User: The target is the bacterial RNA-binding protein KhpA.

Target sequence: MSHNKHNDDSDLTGLVEYIAKSLVDDPTQVKVRRRDSNNAVILELKVAPQDTGRIIGKGGRVANAIRNLLRVGESDSRSKRVILKIQ

Starting antibody Fv, numbered sequentially along each chain: VH: EVQLVESGGGLIQPGGSLRLSCSASEFTVGDVSMTWVRQAPGKGLEWVSIILSDGDTQYADSVKGRFSISRDDSRNTLYLQMNSLRAEDTAVYYCARPNPLVIAVNGPSALDIWGQGTMVTVSS VL: QSALTQPPSASGSPGQSVTISCTGTRSFEIKDDLLSWYQQHPGKAPKLIISEVSKRPSGVPARFSGSKSGNRASLTVSGLQTEDEADYYCSSVDFSTNSLVFGTGTKVTVL

Computed backbone of the complex, before any changes:
């Protein structure tokens, strides 16, 4: 294990990566980067250009389903927000 | 084309009630967060309320306890129930959908699709 | 008092640049690049023209650009055209109230 972060932090990054790789045509181009600020955990998801539509879905449906899953994993006692950016 | 169409505005006396509707085409309102924003005549934009796709709701302090946001997935329509209306509620009311590329997991985010608005006038 | 302050007006001649500021008050920090700009022509709904400080949605001309330094964001309209005459609003998220905040608005006039 190359990191010492709490389970919640690792779970969010790994969850996004797992879901994205399951949805895209080219899973080898899926990259998830985490950036922390004082106020938020920012998850930056990059996929192959041809896969962006699959990750967003019609009307944003898929992106918002990912959002709902991330919301379930979030502790009510945490003060930081979670932001998903699709690049 | 993705569109939002508001309706239900009109003239009402203080203390009255109105229900605004926002019909969506080419996407499902229950799949995303939906937001109401208002603009008093000659004034700036004011966030009013959001309903998240999981059904959680949030309100601006100025309307909390008086307004209720909801949706009907079978009609693909967002609603804003406005009770105990006051003169300061006079505004054009817009419904809006968030930018799918930047998602605040537990709150509002930038709004990329807006309806053209419906006018609510609260006057004696 | 709004948490995001903008100058009430700005003007320029066609072909010039106009820069609009958006500053958080002492009690409001613009957080995590969550800063957007909207353009609103008279009688029309707002249109998102910048998100994440500097990103243009599809269809927004390259002459619109955004930046942020500290608690101050800027929208620049270069190569000003007559159709750029509109009201401009910045917007961010207030994490303490979990609400969307709009700036006070700037009316841009093309001379």
């Amino acid at each position: 294990m190359s990191h010492n972060k709490h389970n919640d932090d690792s779970d969010l990054t790994g969850l996004v990566e797992y879901i994205a790789k399951s949805l895209v045509d080219d899973p080898t181009q899926v990259k998830v980067r985490r950036r922390d600020s004082n106020n938020a955990v920012i998850l930056e998801l990059k996929v192959a250009p041809q896969d962006t539509g699959r990750i967003i879905g019609k009307g944003g449906r898929v992106a918002n389903a990912i959002r709902n899953l991330l919301r379930v994993g979030e502790s009510d006692s945490r003060s930081k927000r979670v932001i998903l950016k699709i690049q | 084309e993705v569109q939002l169409v508001e309706s239900g505005g009109g003239l009402i006396q203080p203390g009255g009630s109105l229900r605004l509707s926002c019909s969506a085409s080419e996407f499902t309102v229950g799949d995303v967060s939906m937001t109401w924003v208002r603009q008093a005549p000659g004034k700036g934009l004011e966030w009013v309320s959001i309903i998240l796709s999981d059904g959680d709701t949030q309100y601006a302090d100025s309307v909390k306890g008086r307004f209720s946001i909801s949706r009907d997935d079978s009609r693909n329509t967002l609603y804003l129930q406005m009770n105990s209306l006051r003169a300061e509620d006079t505004a054009v009311y817009y419904c809006a959908r968030p930018n799918p590329l930047v998602i605040a997991v537990n709150g509002p985010s930038a709004l990329d699709i807006w309806g053209q608005g419906t006018m609510v006038t609260v006057s004696s | 008092q709004s948490a995001l302050t903008q100058p009430p007006s700005a003007s320029g001649s066609p072909g010039q640049s106009v820069t609009i500021s958006c500053t958080g008050t002492r009690s409001f920090e613009i957080k995590d690049d969550l800063l957007s700009w909207y353009q609103q022509h008279p009688g029309k709904a707002p249109k998102l023209i910048i998100s994440e400080v500097s990103k243009r949605p599809s269809g927004v001309p390259a002459r619109f650009s955004g930046s942020k330094s500290g608690n101050r964001a800027s929208l620049t309209v270069s190569g000003l055209q007559t159709e750029d005459e509109a009201d401009y609003y910045c917007s961010s998220v207030d994490f303490s109230t979990n609400s969307l905040v709009f700036g006070t608005g700037t009316k841009v006039t093309v001379l």

All structures and binding outcomes here are computed predictions, not measurements.

Does heavy Phe27 to Leu make this binder stickier?

Model: Yes, it is predicted to be stickier, and becomes the working design. In CDR-H1, Phe27 only grazes target Gly59, and Leu makes no steady contact. Heavy Asp54 gains a salt bridge with target Arg67, so the benefit may be indirect.

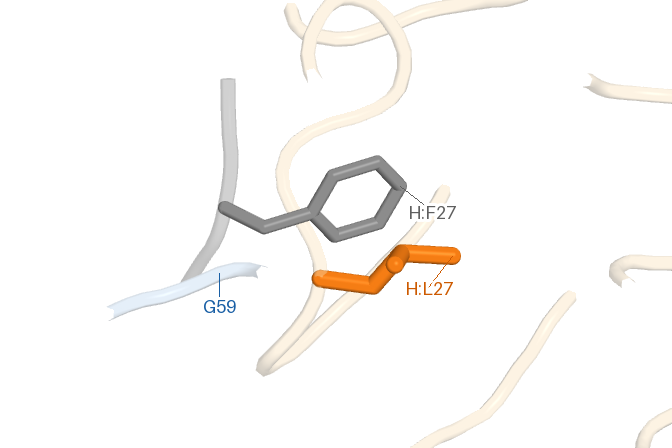
Heavy Phe27 to Leu near target Gly59, with the old side chain gray, the new one orange and the target blue. The close-ups each come from a single predicted structure, whose polar contacts are dashed; the description keeps to bonds found in a majority of the models.

User: Is heavy Glu26 to Leu with light Ile30 to Gly an improvement?

Model: No, predicted binding is on par, so the working design stays. Neither original residue holds the target steadily, and heavy Leu26 merely brushes target Lys58 and Gly59. Gains and losses elsewhere may cancel: light Asp33 pairs with target Arg35, while light Asn98 loses its hydrogen bond to target Arg81.

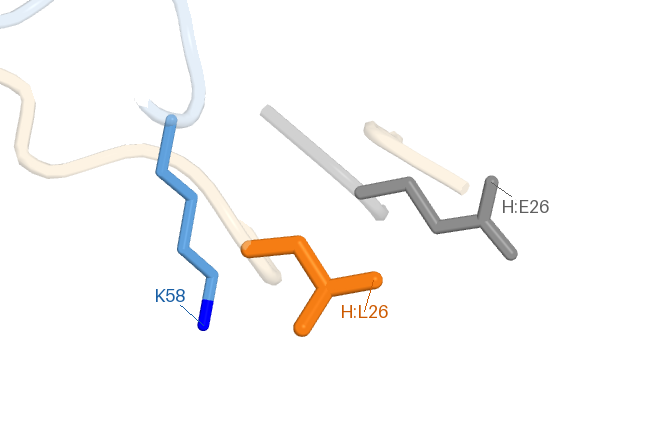
Heavy Glu26 to Leu near target Lys58.

User: Would you expect light Asn98 to Leu to loosen the hold?

Model: Yes, the modelled hold loosens greatly, and the substitution is dropped. This CDR-L3 position trades its hydrogen bond to target Arg81 for packing, and heavy Asp54 loses its bridge to target Arg67. Leucine probably suits the charged neighbor poorly, though the previous design loses the same hydrogen bond without harm.

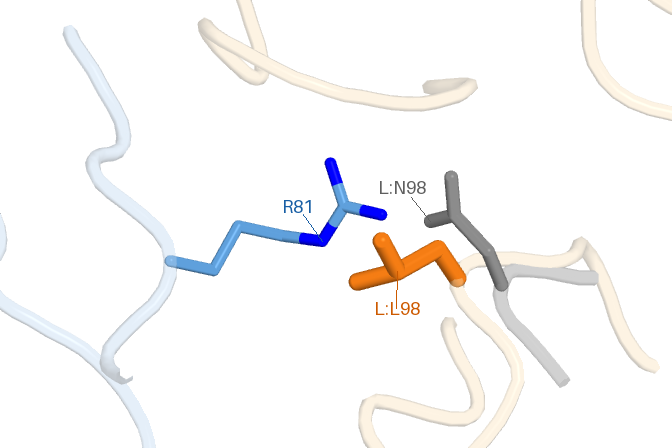
Light Asn98 to Leu beside target Arg81.

User: After heavy Ser53 to Phe and Ile103 to Leu, plus light Glu29 to Asp and Leu34 to Phe, how well does it bind?

Model: Far less well, by prediction, so none is kept. In the working design, heavy Ser53 hydrogen-bonds to target Asn64, heavy Ile103 lies between the target's helix and strand, and light Leu34 touches target Ile83. The phenylalanines might crowd these sites, but no reliable pose emerges to show it.

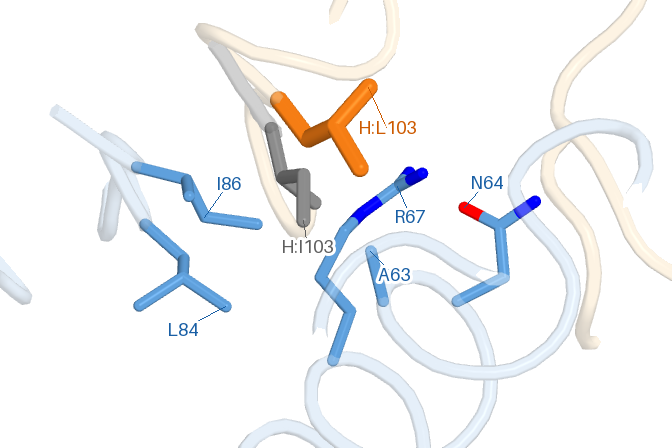
Heavy Ile103 to Leu among target Ala63, Arg67 and Leu84.

User: Determine whether binding rises after heavy Asn106 to Gly and light Leu34 to Phe.

Model: No, predicted binding falls sharply, and the working design stands. Heavy position 106 exchanges a hydrogen bond to target Glu74 for a backbone bond to Arg81. Light position 34 leaves target Ile83 for Arg35, Ile42 and Lys85. The binder shifts, and heavy Leu101 loses its packing and backbone pairing with target Ile86. The larger ring may drive the shift, but neither substitution is tested alone.

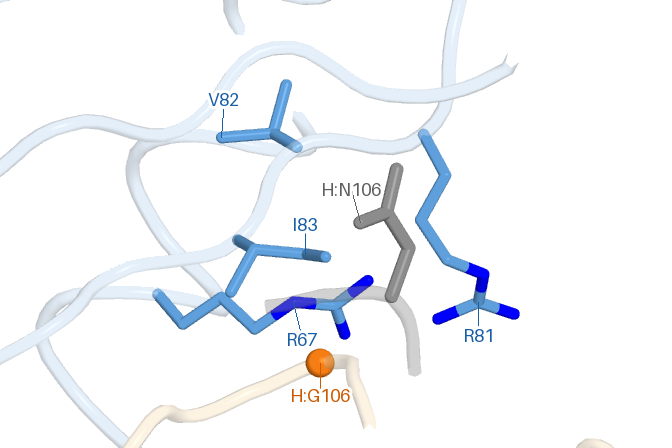
Heavy Asn106 to Gly near target Arg81 and Val82, with the old binder laid onto the new pose.

User: Do heavy Ser53 to Thr, Ile103 to Leu and Gly107 to Glu, with light Phe95 to His, make it stickier?

Model: No, it is predicted to be far less sticky and is set aside. Beforehand, light Phe95 rests against target Asn39 and Arg81, and heavy Gly107 skims that arginine. The variant cannot be placed confidently, so its contacts offer no explanation.

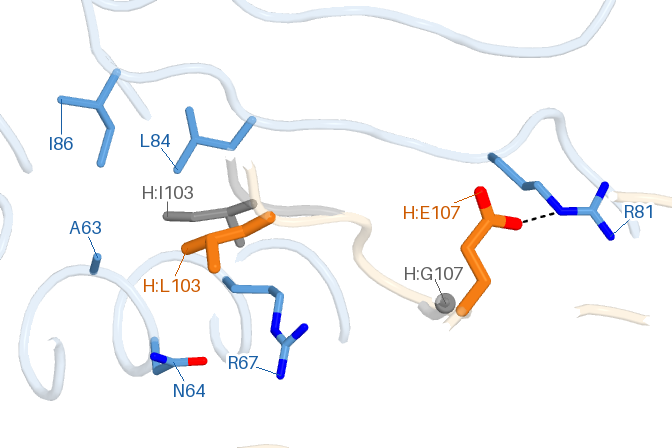
Heavy Ile103 to Leu and Gly107 to Glu with target Arg67, Arg81 and Leu84.

User: Is heavy Pro100 to Phe with Val102 to Phe an improvement?

Model: No, it is a large predicted step backward and is not kept. In CDR-H3, Pro100 sits against target Ile56, while Val102 lightly touches the target strand from Ile83 to Lys85. Two aromatic rings may not fit here, although there is no dependable pose to check.

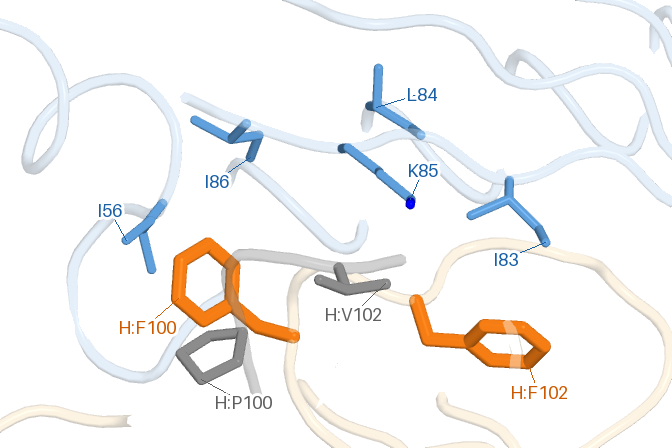
Heavy Pro100 to Phe and Val102 to Phe, laid onto the earlier pose near target Ile56 and Lys85.

User: Would you expect light Asp32 to His and Glu52 to Tyr to loosen the hold?

Model: Yes, the computed hold is far looser, so both acids stay. Light Asp32 hydrogen-bonds to target Ser37, and light Glu52 forms a salt bridge with target Lys85. Removing negative charge near that lysine plausibly hurts, but the new arrangement is uncertain.

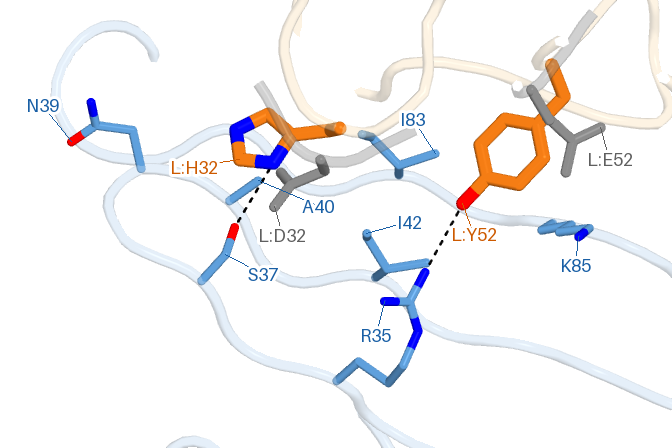
Light Asp32 to His and Glu52 to Tyr with target Ser37 and Lys85.

User: After heavy Ile103 to Leu and Ala104 to Asn, how well does it bind?

Model: Better than before, by prediction, and both carry forward. Heavy Leu103 keeps the backbone pairing with target Leu84, while its packing moves from that residue to Asn64, alongside Ala63 and Arg67. Where alanine made only glancing contact, heavy Asn104 leans on target Ile83 and bonds to Arg67 through its backbone. Light Glu29 also reaches target Asn38. Together, the pair may seat CDR-H3 more snugly.

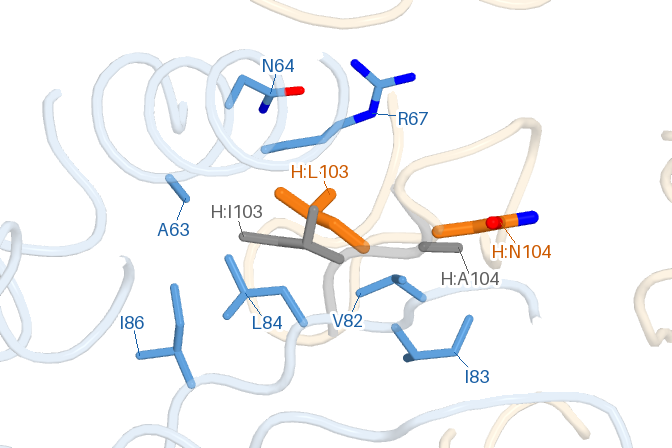
Heavy Ile103 to Leu and Ala104 to Asn with target Asn64, Arg67 and Ile83.

User: Determine whether binding rises after heavy Leu27 to Phe and Leu52 to Asn.

Model: Yes, predicted binding rises, making this the working design. In CDR-H2, Asn52 replaces packing against target Arg67 with a hydrogen bond, and heavy Asp31 and Ser53 gain bonds to target Asn64. The restored heavy Phe27 only grazes target Gly59, where Leu had come to rest. The added polar bonds may explain the gain.

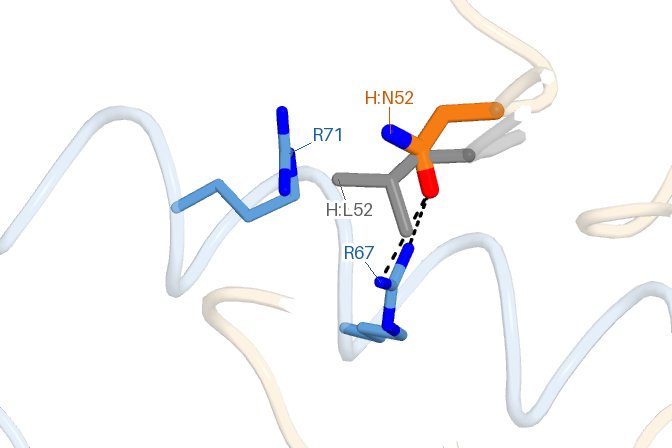
Heavy Leu52 to Asn beside target Arg67 and Arg71.

User: Do heavy Val32 to Tyr, Pro100 to Leu, Leu103 to Gly and Gly107 to Leu make it stickier?

Model: No, it is modelled as much less sticky and is discarded. Three positions that lie against the target grow: heavy Val32 at target Gly60 and Asn64, heavy Pro100 at target Ile56, and heavy Gly107 at target Arg67. Heavy position 103 loses its side chain. Crowding and a cavity are both plausible, but no trustworthy pose settles it.

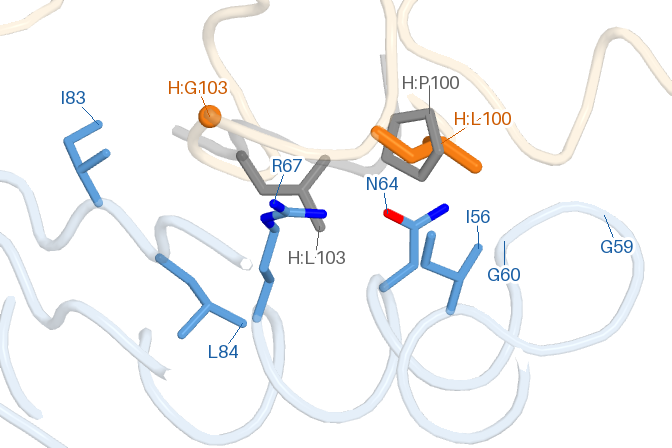
Heavy Leu103 to Gly and Pro100 to Leu with target Ile56, Arg67 and Leu84.

User: Is heavy Val102 to Leu with Leu103 to Ile an improvement?

Model: No, it is a predicted step backward and is not adopted. Heavy position 102 still touches target Lys85, and heavy Ile103 even adds packing against target Leu84, so local contacts do not explain the decline. Farther away, light Glu29 loses its bond to target Asn38.

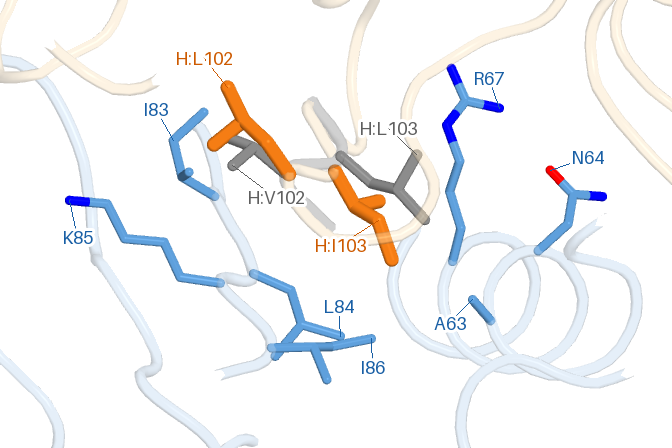
Heavy Val102 to Leu and Leu103 to Ile with target Ala63, Leu84 and Lys85.

User: Would you expect heavy Phe27 to Asn and light Asp33 to Leu to loosen the hold?

Model: Yes, it is expected to loosen severely, and neither is kept. Heavy Phe27 hardly meets the target, but light Asp33 bridges target Arg35 and Lys85, despite the like charge of nearby Glu44. Leucine cannot form those salt bridges, a possible cause, though the variant's pose is unresolved.

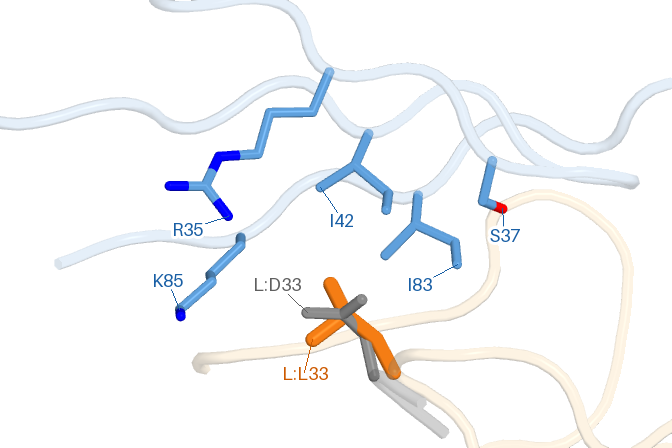
Light Asp33 to Leu among target Arg35, Ile42 and Lys85.

User: After heavy Ser33 to Asp, Asn52 to Leu, Asn106 to Gly and Ala110 to Pro, how well does it bind?

Model: It is predicted to bind better, and all four carry forward. Where serine scarcely touched, heavy Asp33 makes a salt bridge with target Arg67 and a backbone bond to Asn64. Heavy Leu52 gives up the bond to target Arg67 and lies against Arg71. Heavy Gly106 loses packing against target Arg81 but bonds through its backbone to Arg71 and Glu74. Heavy position 110 still has no steady contact. Charge pairing plausibly helps, though no substitution is isolated.

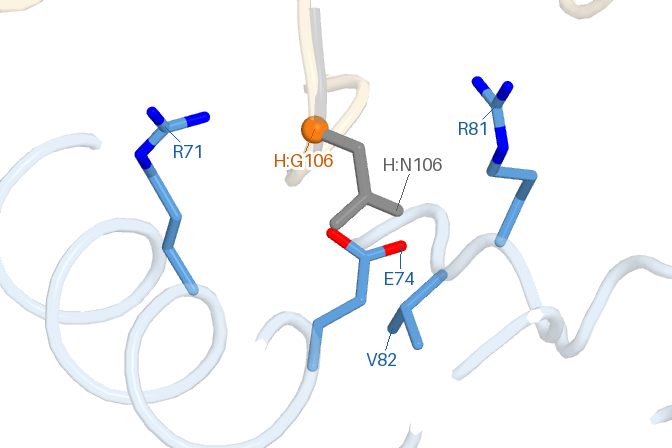
Heavy Asn106 to Gly near target Arg71, Glu74 and Arg81.

User: Determine whether binding rises after heavy Leu103 to Ile and Asn104 to Tyr.

Model: No, computed binding falls steeply, so the working design stays. Heavy Ile103 no longer reaches target Asn64, and heavy Tyr104 touches target Ile83 but lacks the backbone bond to Arg67. Heavy Phe27 and Arg97 also lose their packing against target Gly59, suggesting a poorer fit beyond the substituted sites.

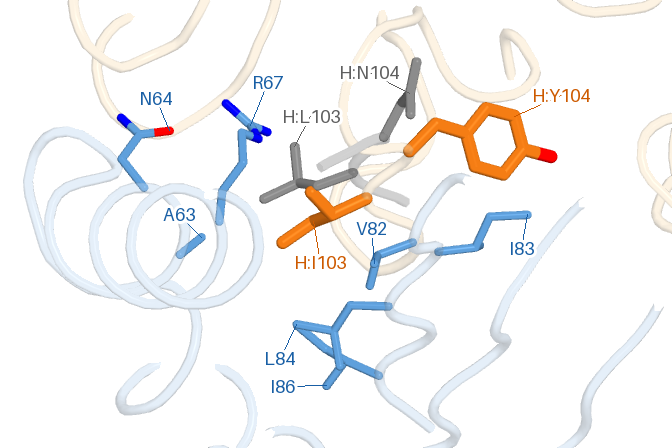
Heavy Leu103 to Ile and Asn104 to Tyr with target Asn64, Arg67 and Ile83.

User: Which design is best overall?

Model: The one carrying heavy Ser33 to Asp, Ile103 to Leu, Ala104 to Asn, Asn106 to Gly and Ala110 to Pro, with the light chain unchanged. It is predicted to bind far better than the start, with a confidently modelled interface.

Final sequence: VH: EVQLVESGGGLIQPGGSLRLSCSASEFTVGDVDMTWVRQAPGKGLEWVSIILSDGDTQYADSVKGRFSISRDDSRNTLYLQMNSLRAEDTAVYYCARPNPLVLNVGGPSPLDIWGQGTMVTVSS VL: QSALTQPPSASGSPGQSVTISCTGTRSFEIKDDLLSWYQQHPGKAPKLIISEVSKRPSGVPARFSGSKSGNRASLTVSGLQTEDEADYYCSSVDFSTNSLVFGTGTKVTVL

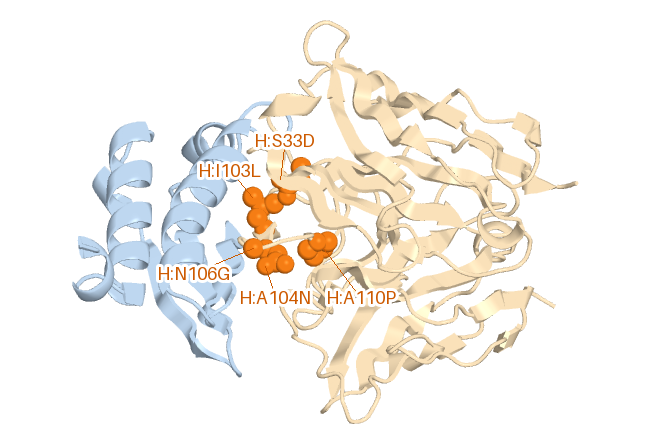
The final complex, with the target pale blue, the binder pale orange and side chains that differ from the start as orange spheres.

User: What does this target want from a binder?

Model: The predictions favor a CDR-H3 that runs along the target's strand. Heavy Leu101, Leu103 and Val105 pair backbones with target Ile86, Leu84 and Val82, while their aliphatic side chains cover the neighboring helices. Heavy Leu103 does well alongside Asn104.

Around that core, they favor acids facing basic residues: heavy Asp33 at target Arg67, heavy Asp54 and Asp56 at target Arg71, and light Asp33 and Glu52 at target Lys85. Target Arg81 is met by aromatic light Phe95 and polar light Asn98.

They disfavor leucine at light position 98. On the weaker evidence of combined substitutions, they also disfavor removing the light chain's interface acids, or placing aromatic rings at heavy positions 100, 102 and 104 or light position 34. Context matters, since heavy Leu103 and Gly106 each appear in both predicted gains and large losses.